# Swapping residues in a nanobody against an MmcQ/YjbR family protein

The target was an MmcQ/YjbR family DNA-binding protein.

Target sequence: MDRKELEEFIQTAYETEPDRPWAKYPDYLVFRHRKNKKWFALLMNVPANKLGLQGEEGLDIVNLKCDPVLVSSLCREPGFFPAYHMSKTKWISVALDGTVPEDQIRMLLDMSFEATREKNRH

Starting nanobody, numbered sequentially along the chain: QVQLQESGGGLVQPGGSLRLSCAASGFTISDSIMSWVRQAPGEGREWVSSIMTGSGRTFYAKSVKGRFTIARDNVKNTLYLLMDSLKSDDTAVYYCAKLAGTSAGGGSSWGQGTQVTVSS

Computed backbone of the complex, before any changes:
Amino acid sequence: MDRKELEEFIQTAYETEPDRPWAKYPDYLVFRHRKNKKWFALLMNVPANKLGLQGEEGLDIVNLKCDPVLVSSLCREPGFFPAYHMSKTKWISVALDGTVPEDQIRMLLDMSFEATREKNRH
Amino acid sequence: QVQLQESGGGLVQPGGSLRLSCAASGFTISDSIMSWVRQAPGEGREWVSSIMTGSGRTFYAKSVKGRFTIARDNVKNTLYLLMDSLKSDDTAVYYCAKLAGTSAGGGSSWGQGTQVTVSS
Repeated sequence: MDRKELEEFIQTAYETEPDRPWAKYPDYLVFRHRKNKKWFALLMNVPANKLGLQGEEGLDIVNLKCDPVLVSSLCREPGFFPAYHMSKTKWISVALDGTVPEDQIRMLLDMSFEATREKNRH
Repeated sequence: QVQLQESGGGLVQPGGSLRLSCAASGFTISDSIMSWVRQAPGEGREWVSSIMTGSGRTFYAKSVKGRFTIARDNVKNTLYLLMDSLKSDDTAVYYCAKLAGTSAGGGSSWGQGTQVTVSS
């Protein structure tokens, strides 16, 4: 799954539009809940060496809110990194270069969306 | 208080089947994202499967997809992992995990684990 496919999927599946909160970084996109405005996905392009890879070419990533146990487990696999610019214990960076299976990206996206959704009273 | 207790592990031959159970108390399992995670000797923890809140969409690691089935019984407040076509690579301690959900608001909780050993 590449970045453009992910952007279209998020807009359709969660019925939301991206924000660009940083004028200096117009290609950084934030997806947030309509109701509580919390972020559930942040799309960036970062130099590969900032993720511990070789080279300086940009890599498209998505940051997703993720349970700390899953962060530690998934970061042992290719295409998963400790979050860039966010809490490394509560967020994970996922490569959008085809390394990570699409099913895993969708799972993590659903988890992030649910973890940031407004709490319902019962 | 949240408690999770795994059971159903054991010794099986390659190609065999097991059903793991996770009895939950202190919360309603359909209100949380529930997962199975495993750890082989000398390895890190590996995510196996998850079931989402509500309607219960399911997700699987590539290494187990088509062989394992996650399910929950909301009446018994119990999570299951049905494991078929077991391989030696499936040998691990299997943990049930409660992850943050929309209505719970709490942190993660883990069980003590149940040992699965696949050996000829």

Each effect below came from comparing predicted interfaces, so structures and outcomes alike were computed rather than measured.

1. The first candidate made two swaps in the binder's CDR3 loop, L99V/T102Y. L99 had rested against target D67, while T102 had only grazed target R117 and K119. Placed in the starting design, the pair shifted predicted binding unfavorably, so the start remained the template, the design on which new swaps were made. The variant's pose was too uncertain to read contacts from. The shorter valine may have lost reach toward D67, but the bulky tyrosine could equally have been responsible.

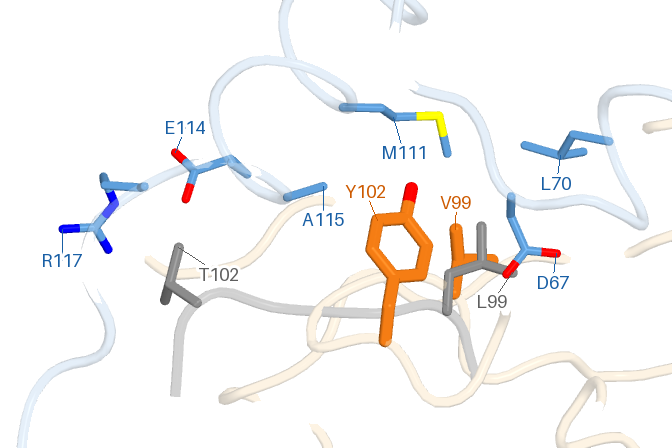
L99V/T102Y laid onto the template's pose, with old side chains in gray, new ones in orange, and target residues including D67, M111 and R117 in blue. Throughout, dashed lines are the polar contacts of just the one model drawn; a bond that most other predictions lack is treated as absent in the text.

2. I33Y put a large aromatic ring in CDR1, where isoleucine had leaned on target M111. With this swap made, the binder was predicted to bind about equally well, and the template was kept. No reliable pose emerged, so it was unclear how the ring was accommodated.

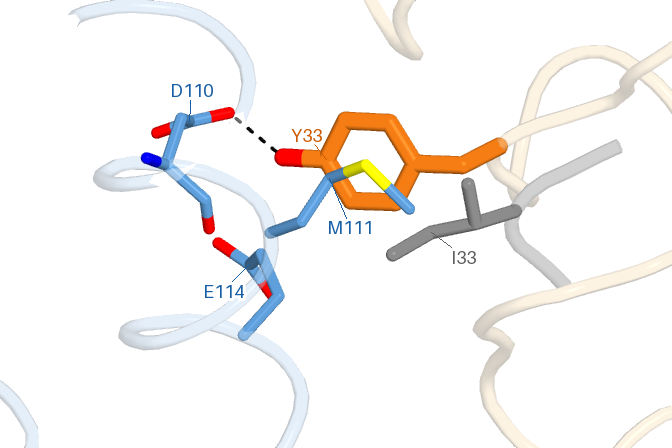
I33Y beside target D110, M111 and E114.

3. I33Q replaced the same isoleucine, the neighbor of target M111, with a polar but uncharged side chain. Predicted affinity stayed about where it was, and the swap was not adopted. Q33 still lay against M111, and new contacts appeared between binder M52 and target M107, binder F59 and target Q104, and binder K62 and target E77. Glutamine's methylene groups may have stood in for isoleucine, but the extra contacts brought no clear benefit.

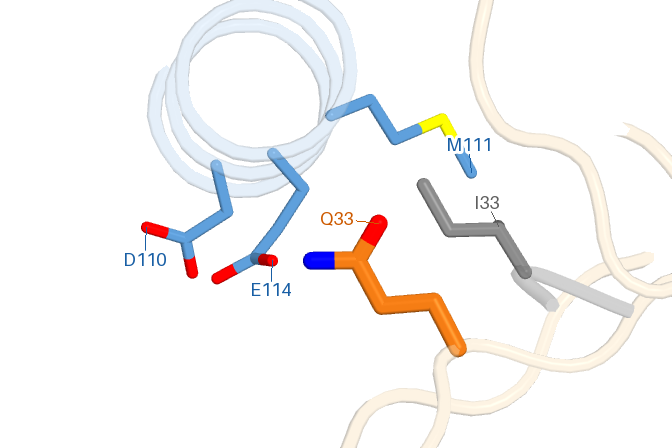
I33Q with target D110, M111 and E114.

4. S50K introduced a long, positively charged side chain in CDR2, where serine had lightly brushed target M107 and M111. In predicted binding, the advantage went to the template. The variant could not be placed with confidence, but a lysine beside two methionines would plausibly be both crowded and cut off from the water its charge needs.

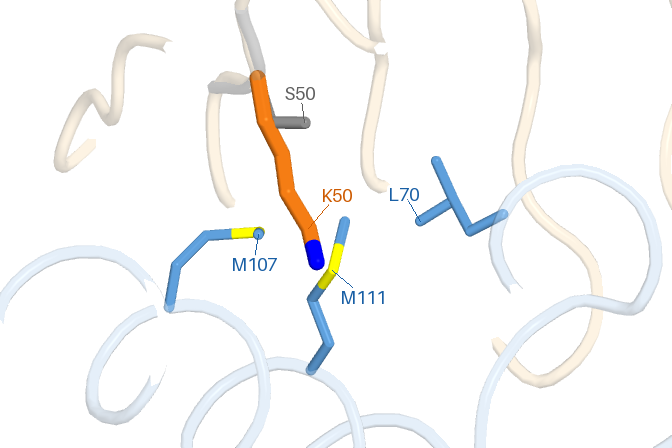
S50K laid onto the template's pose, near target L70, M107 and M111.

5. I33K/T102Q changed CDR1 and CDR3 together, replacing the isoleucine that met target M111 and the threonine at the edge of target R117 and K119. For this pair, modelled binding got worse, and the template stood. There was no dependable pose to inspect. A charge next to M111 was one possible cause, though this candidate could not separate the two swaps.

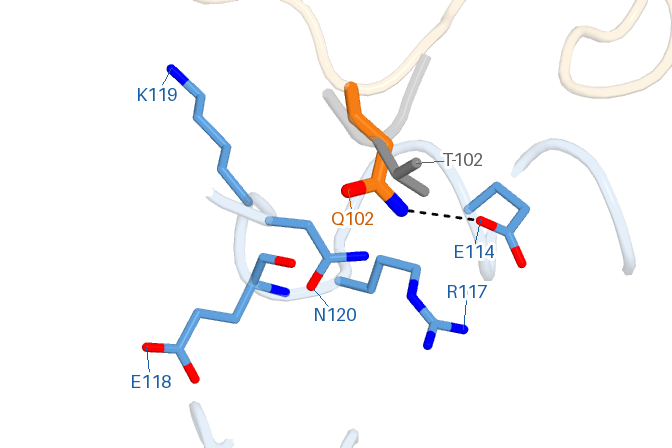
The T102Q swap, with target E114, R117, E118, K119 and N120.

6. I33L kept the size and greasiness of the side chain touching target M111 and moved only its branch point. The resulting complex was predicted to be looser than the template's, so isoleucine stayed. With the pose unresolved, contacts offered no explanation. Since glutamine had been tolerated and leucine was not, hydrophobicity alone did not seem to govern this position.

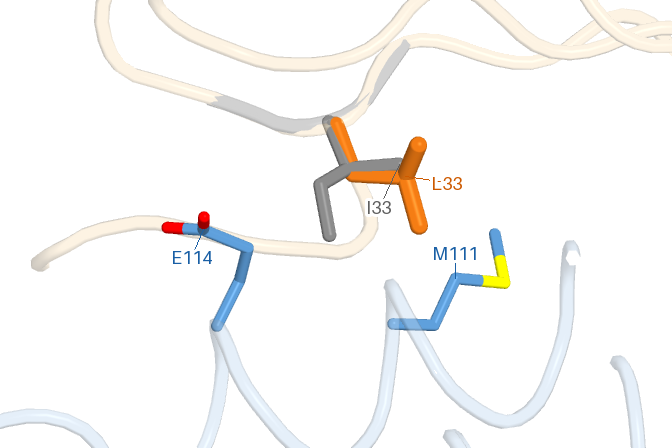
I33L laid onto the template's pose, next to target M111 and E114.

7. I33K was next tried alone, again replacing the isoleucine against target M111. In the template, it moved computed binding in an unfavorable direction and was dropped. The geometry was again uncertain, but lysine evidently did not need T102Q to do harm. Holding a charge against methionine may have cost more than any attraction to the target's nearby acidic residues returned.

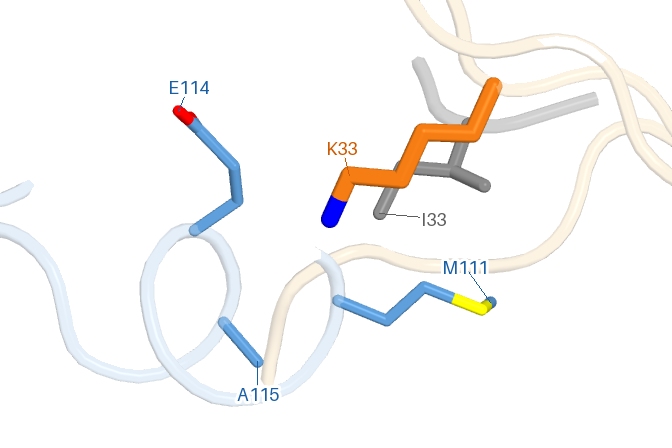
I33K with target M111, E114 and A115.

8. L99F exchanged the CDR3 leucine resting on target D67 for a larger, flat ring. With this swap, the binder was expected to bind far better, and the candidate became the template. F99 kept the contact with D67, while binder I33 gained one with target E114. The ring probably filled its space more completely and may have settled CDR1 closer to the target, although the contacts changed little for so large a gain.

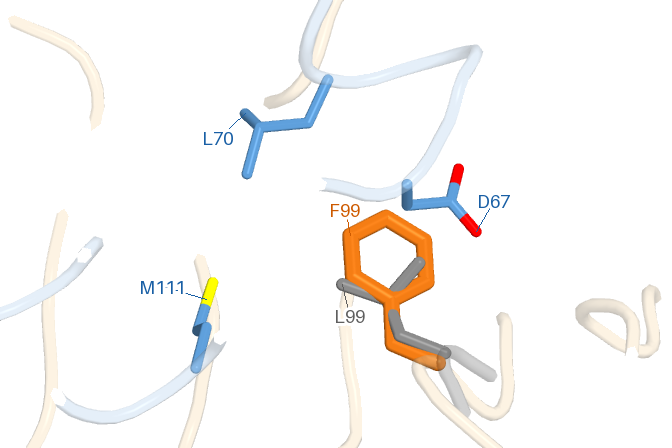
L99F among target D67, L70 and M111.

9. S32H/T102G altered a CDR1 serine with no lasting target contact and the CDR3 threonine that skimmed target A115, R117 and K119. Predicted affinity rose, and both swaps joined L99F in the template. H32 found no steady partner either, but G102 formed a hydrogen bond from its own backbone to that of target E114. Glycine can adopt angles that threonine resists, which may have let the loop approach. That pointed toward T102G, though neither swap was tested alone.

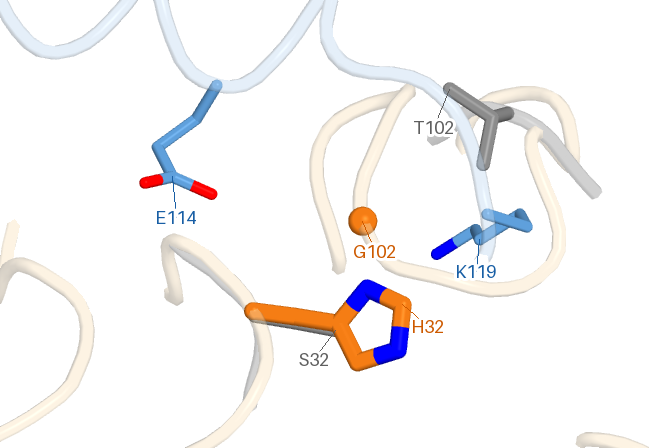
S32H/T102G near target E114 and K119, with the previous binder laid onto the new pose.

10. A104G removed a methyl group from a CDR3 residue that had no consistent contact with the target. Against the template, the predicted advantage went to the variant, which was carried forward. G104 only grazed target K119, but its neighbor S103 now nestled against target N120 and made a backbone-to-backbone hydrogen bond with it. Meanwhile, the salt bridge between binder K65 and target D103 was lost. Added flexibility seemingly let the loop reach a position worth more than that charge pair.

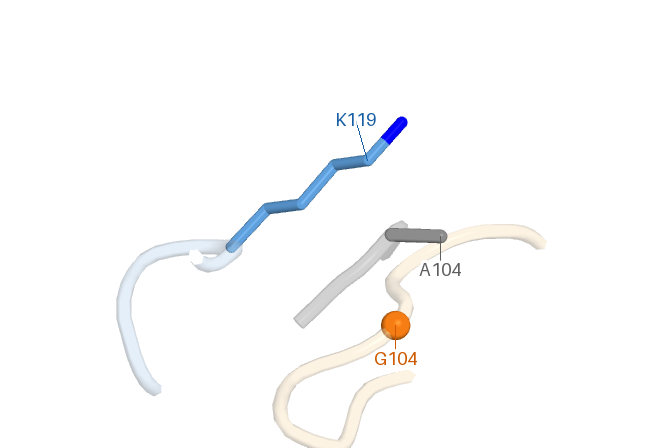
A104G beside target K119.

11. G101R/S103G added a long, positive side chain to CDR3 and removed a small one. G101 had made glancing contact with target E114 and A115, and S103 had held target N120. Here predicted binding got far worse, and the template was unchanged. R101 formed a salt bridge with target E114 but also sat near the like charge of target R117. G103 made a backbone hydrogen bond to R117 in place of the one to N120, and binder S108 gained a hydrogen bond to target D67. Repulsion, the lost N120 contact or both could have accounted for the drop.

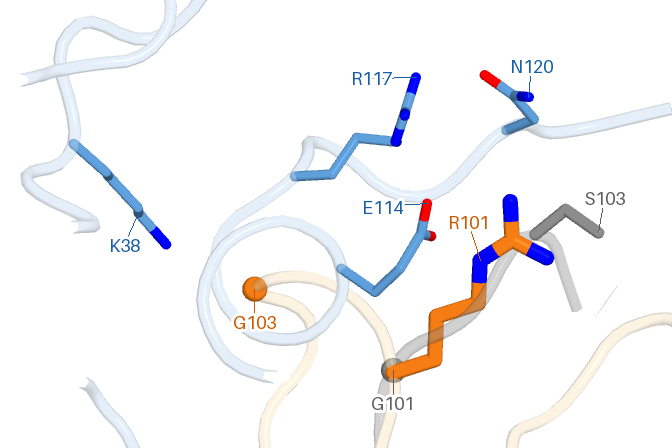
G101R/S103G with target K38, E114, R117 and N120, the previous binder laid onto the new pose.

12. G105A added a methyl group to a CDR3 glycine that lay just within reach of target K119. The modelled complex was likely far looser than the template's, and the swap was discarded. A105 had no stable target contact, and binder S103 lost both its packing and its hydrogen bond with target N120. New hydrogen bonds from binder D31 to target K119 and binder S108 to target D67 did not compensate. The loop probably needed glycine here to take the shape that reached N120.

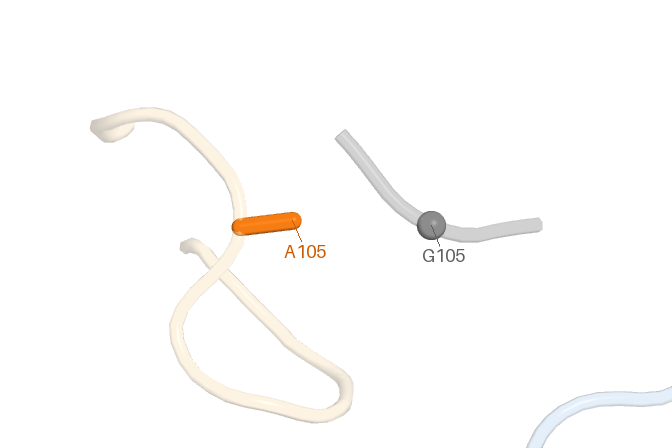
G105A with the previous binder laid onto the new pose and no target residue close enough to draw.

13. G102D put an acidic side chain on the CDR3 glycine whose backbone bonded to target E114. Introduced into the template, it shifted predicted binding sharply for the worse, so glycine was retained. D102 made a salt bridge with the target's K65 and a backbone hydrogen bond with target A115, and binder S108 again bonded to target D67. Binder S103, however, let go of target N120. The new charge pair apparently came at the price of a displaced loop.

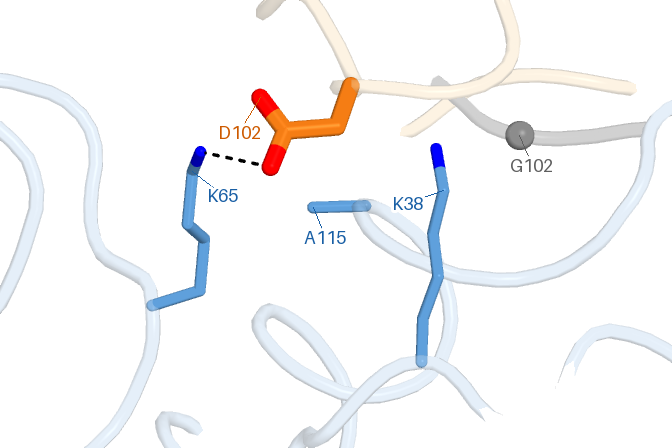
G102D with target K38, K65 and A115, the previous binder laid onto the new pose.

14. F99R/S103D placed opposite charges in CDR3, replacing the ring on target D67 and the serine on target N120. With both swaps made, the binder was predicted to bind far worse, and neither was kept. No trustworthy pose showed whether arginine paired with D67. Disturbing two contact points at once was a plausible cause, but the loss could not be divided between them.

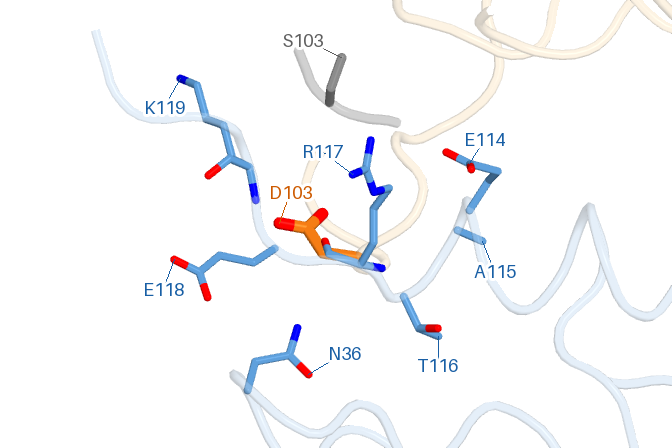
The S103D swap of F99R/S103D laid onto the template's pose, near target residues including E114, R117 and K119.

15. S103D alone changed the serine that lay against target N120 and bonded to its backbone. Computed affinity fell steeply, and the template stayed. The aspartate only brushed target R117 and K119, forming no salt bridge with either, and the N120 contacts were gone. Binder R57 came near the like charge of target R106, while binder S108 bonded to target D67. Losing N120 without gaining a firm partner for the new charge likely explained the result, and this swap could have sufficed for the previous candidate's decline.

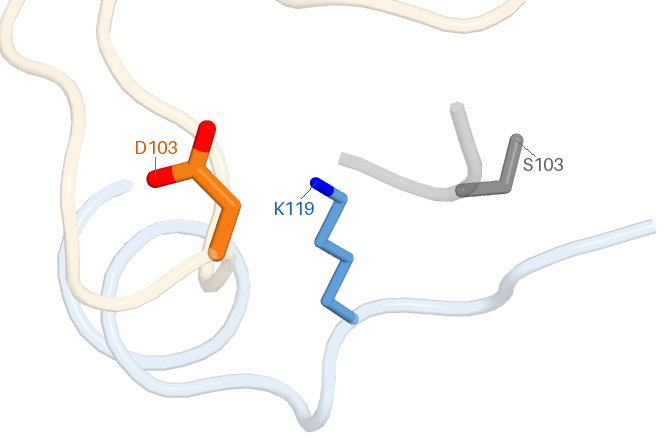
S103D near target K119, with the previous binder laid onto the new pose.

The best design overall was candidate 10, which carried S32H/L99F/T102G/A104G. It was predicted to bind far better than the start, and its interface was modelled with confidence.

Final sequence: QVQLQESGGGLVQPGGSLRLSCAASGFTISDHIMSWVRQAPGEGREWVSSIMTGSGRTFYAKSVKGRFTIARDNVKNTLYLLMDSLKSDDTAVYYCAKFAGGSGGGGSSWGQGTQVTVSS

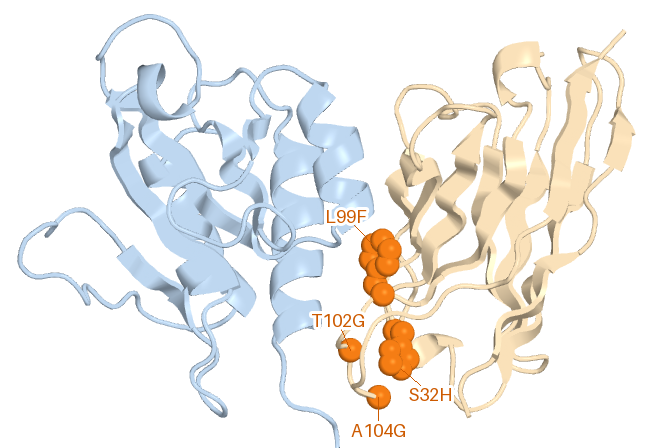
The whole final complex, with the target in pale blue, the binder in pale orange and the side chains that differ from the start as orange spheres.

For this target, the predictions favored a binder that covered a hydrophobic patch on its helices. Binder V37, R45 and W110 met target V69, binder W47 and F59 shared target M107, and W47 also touched target L70 and hydrogen-bonded to target S73. In CDR2, M52 lay against target D110 and M111, T53 met target E114, and R57 formed a salt bridge with D110. None of these positions was varied, so their best side chains remained unknown.

Among the varied positions, the predictions favored phenylalanine at 99, against target D67, and small serine over lysine at 50. At 33, against target M111 and E114, isoleucine did about as well as glutamine or tyrosine and better than leucine or lysine. Histidine at 32 was carried along with no demonstrated role. The preferred CDR3 was rich in glycine, at 101, 102, 104 and 105, with serine at 103, which apparently let its backbone pair with that of target E114 and N120.

The predictions argued against adding charge or bulk to this stretch from 101 to 105. Every candidate that gave up the N120 contact was expected to bind far worse, even when it gained a salt bridge or hydrogen bond in exchange.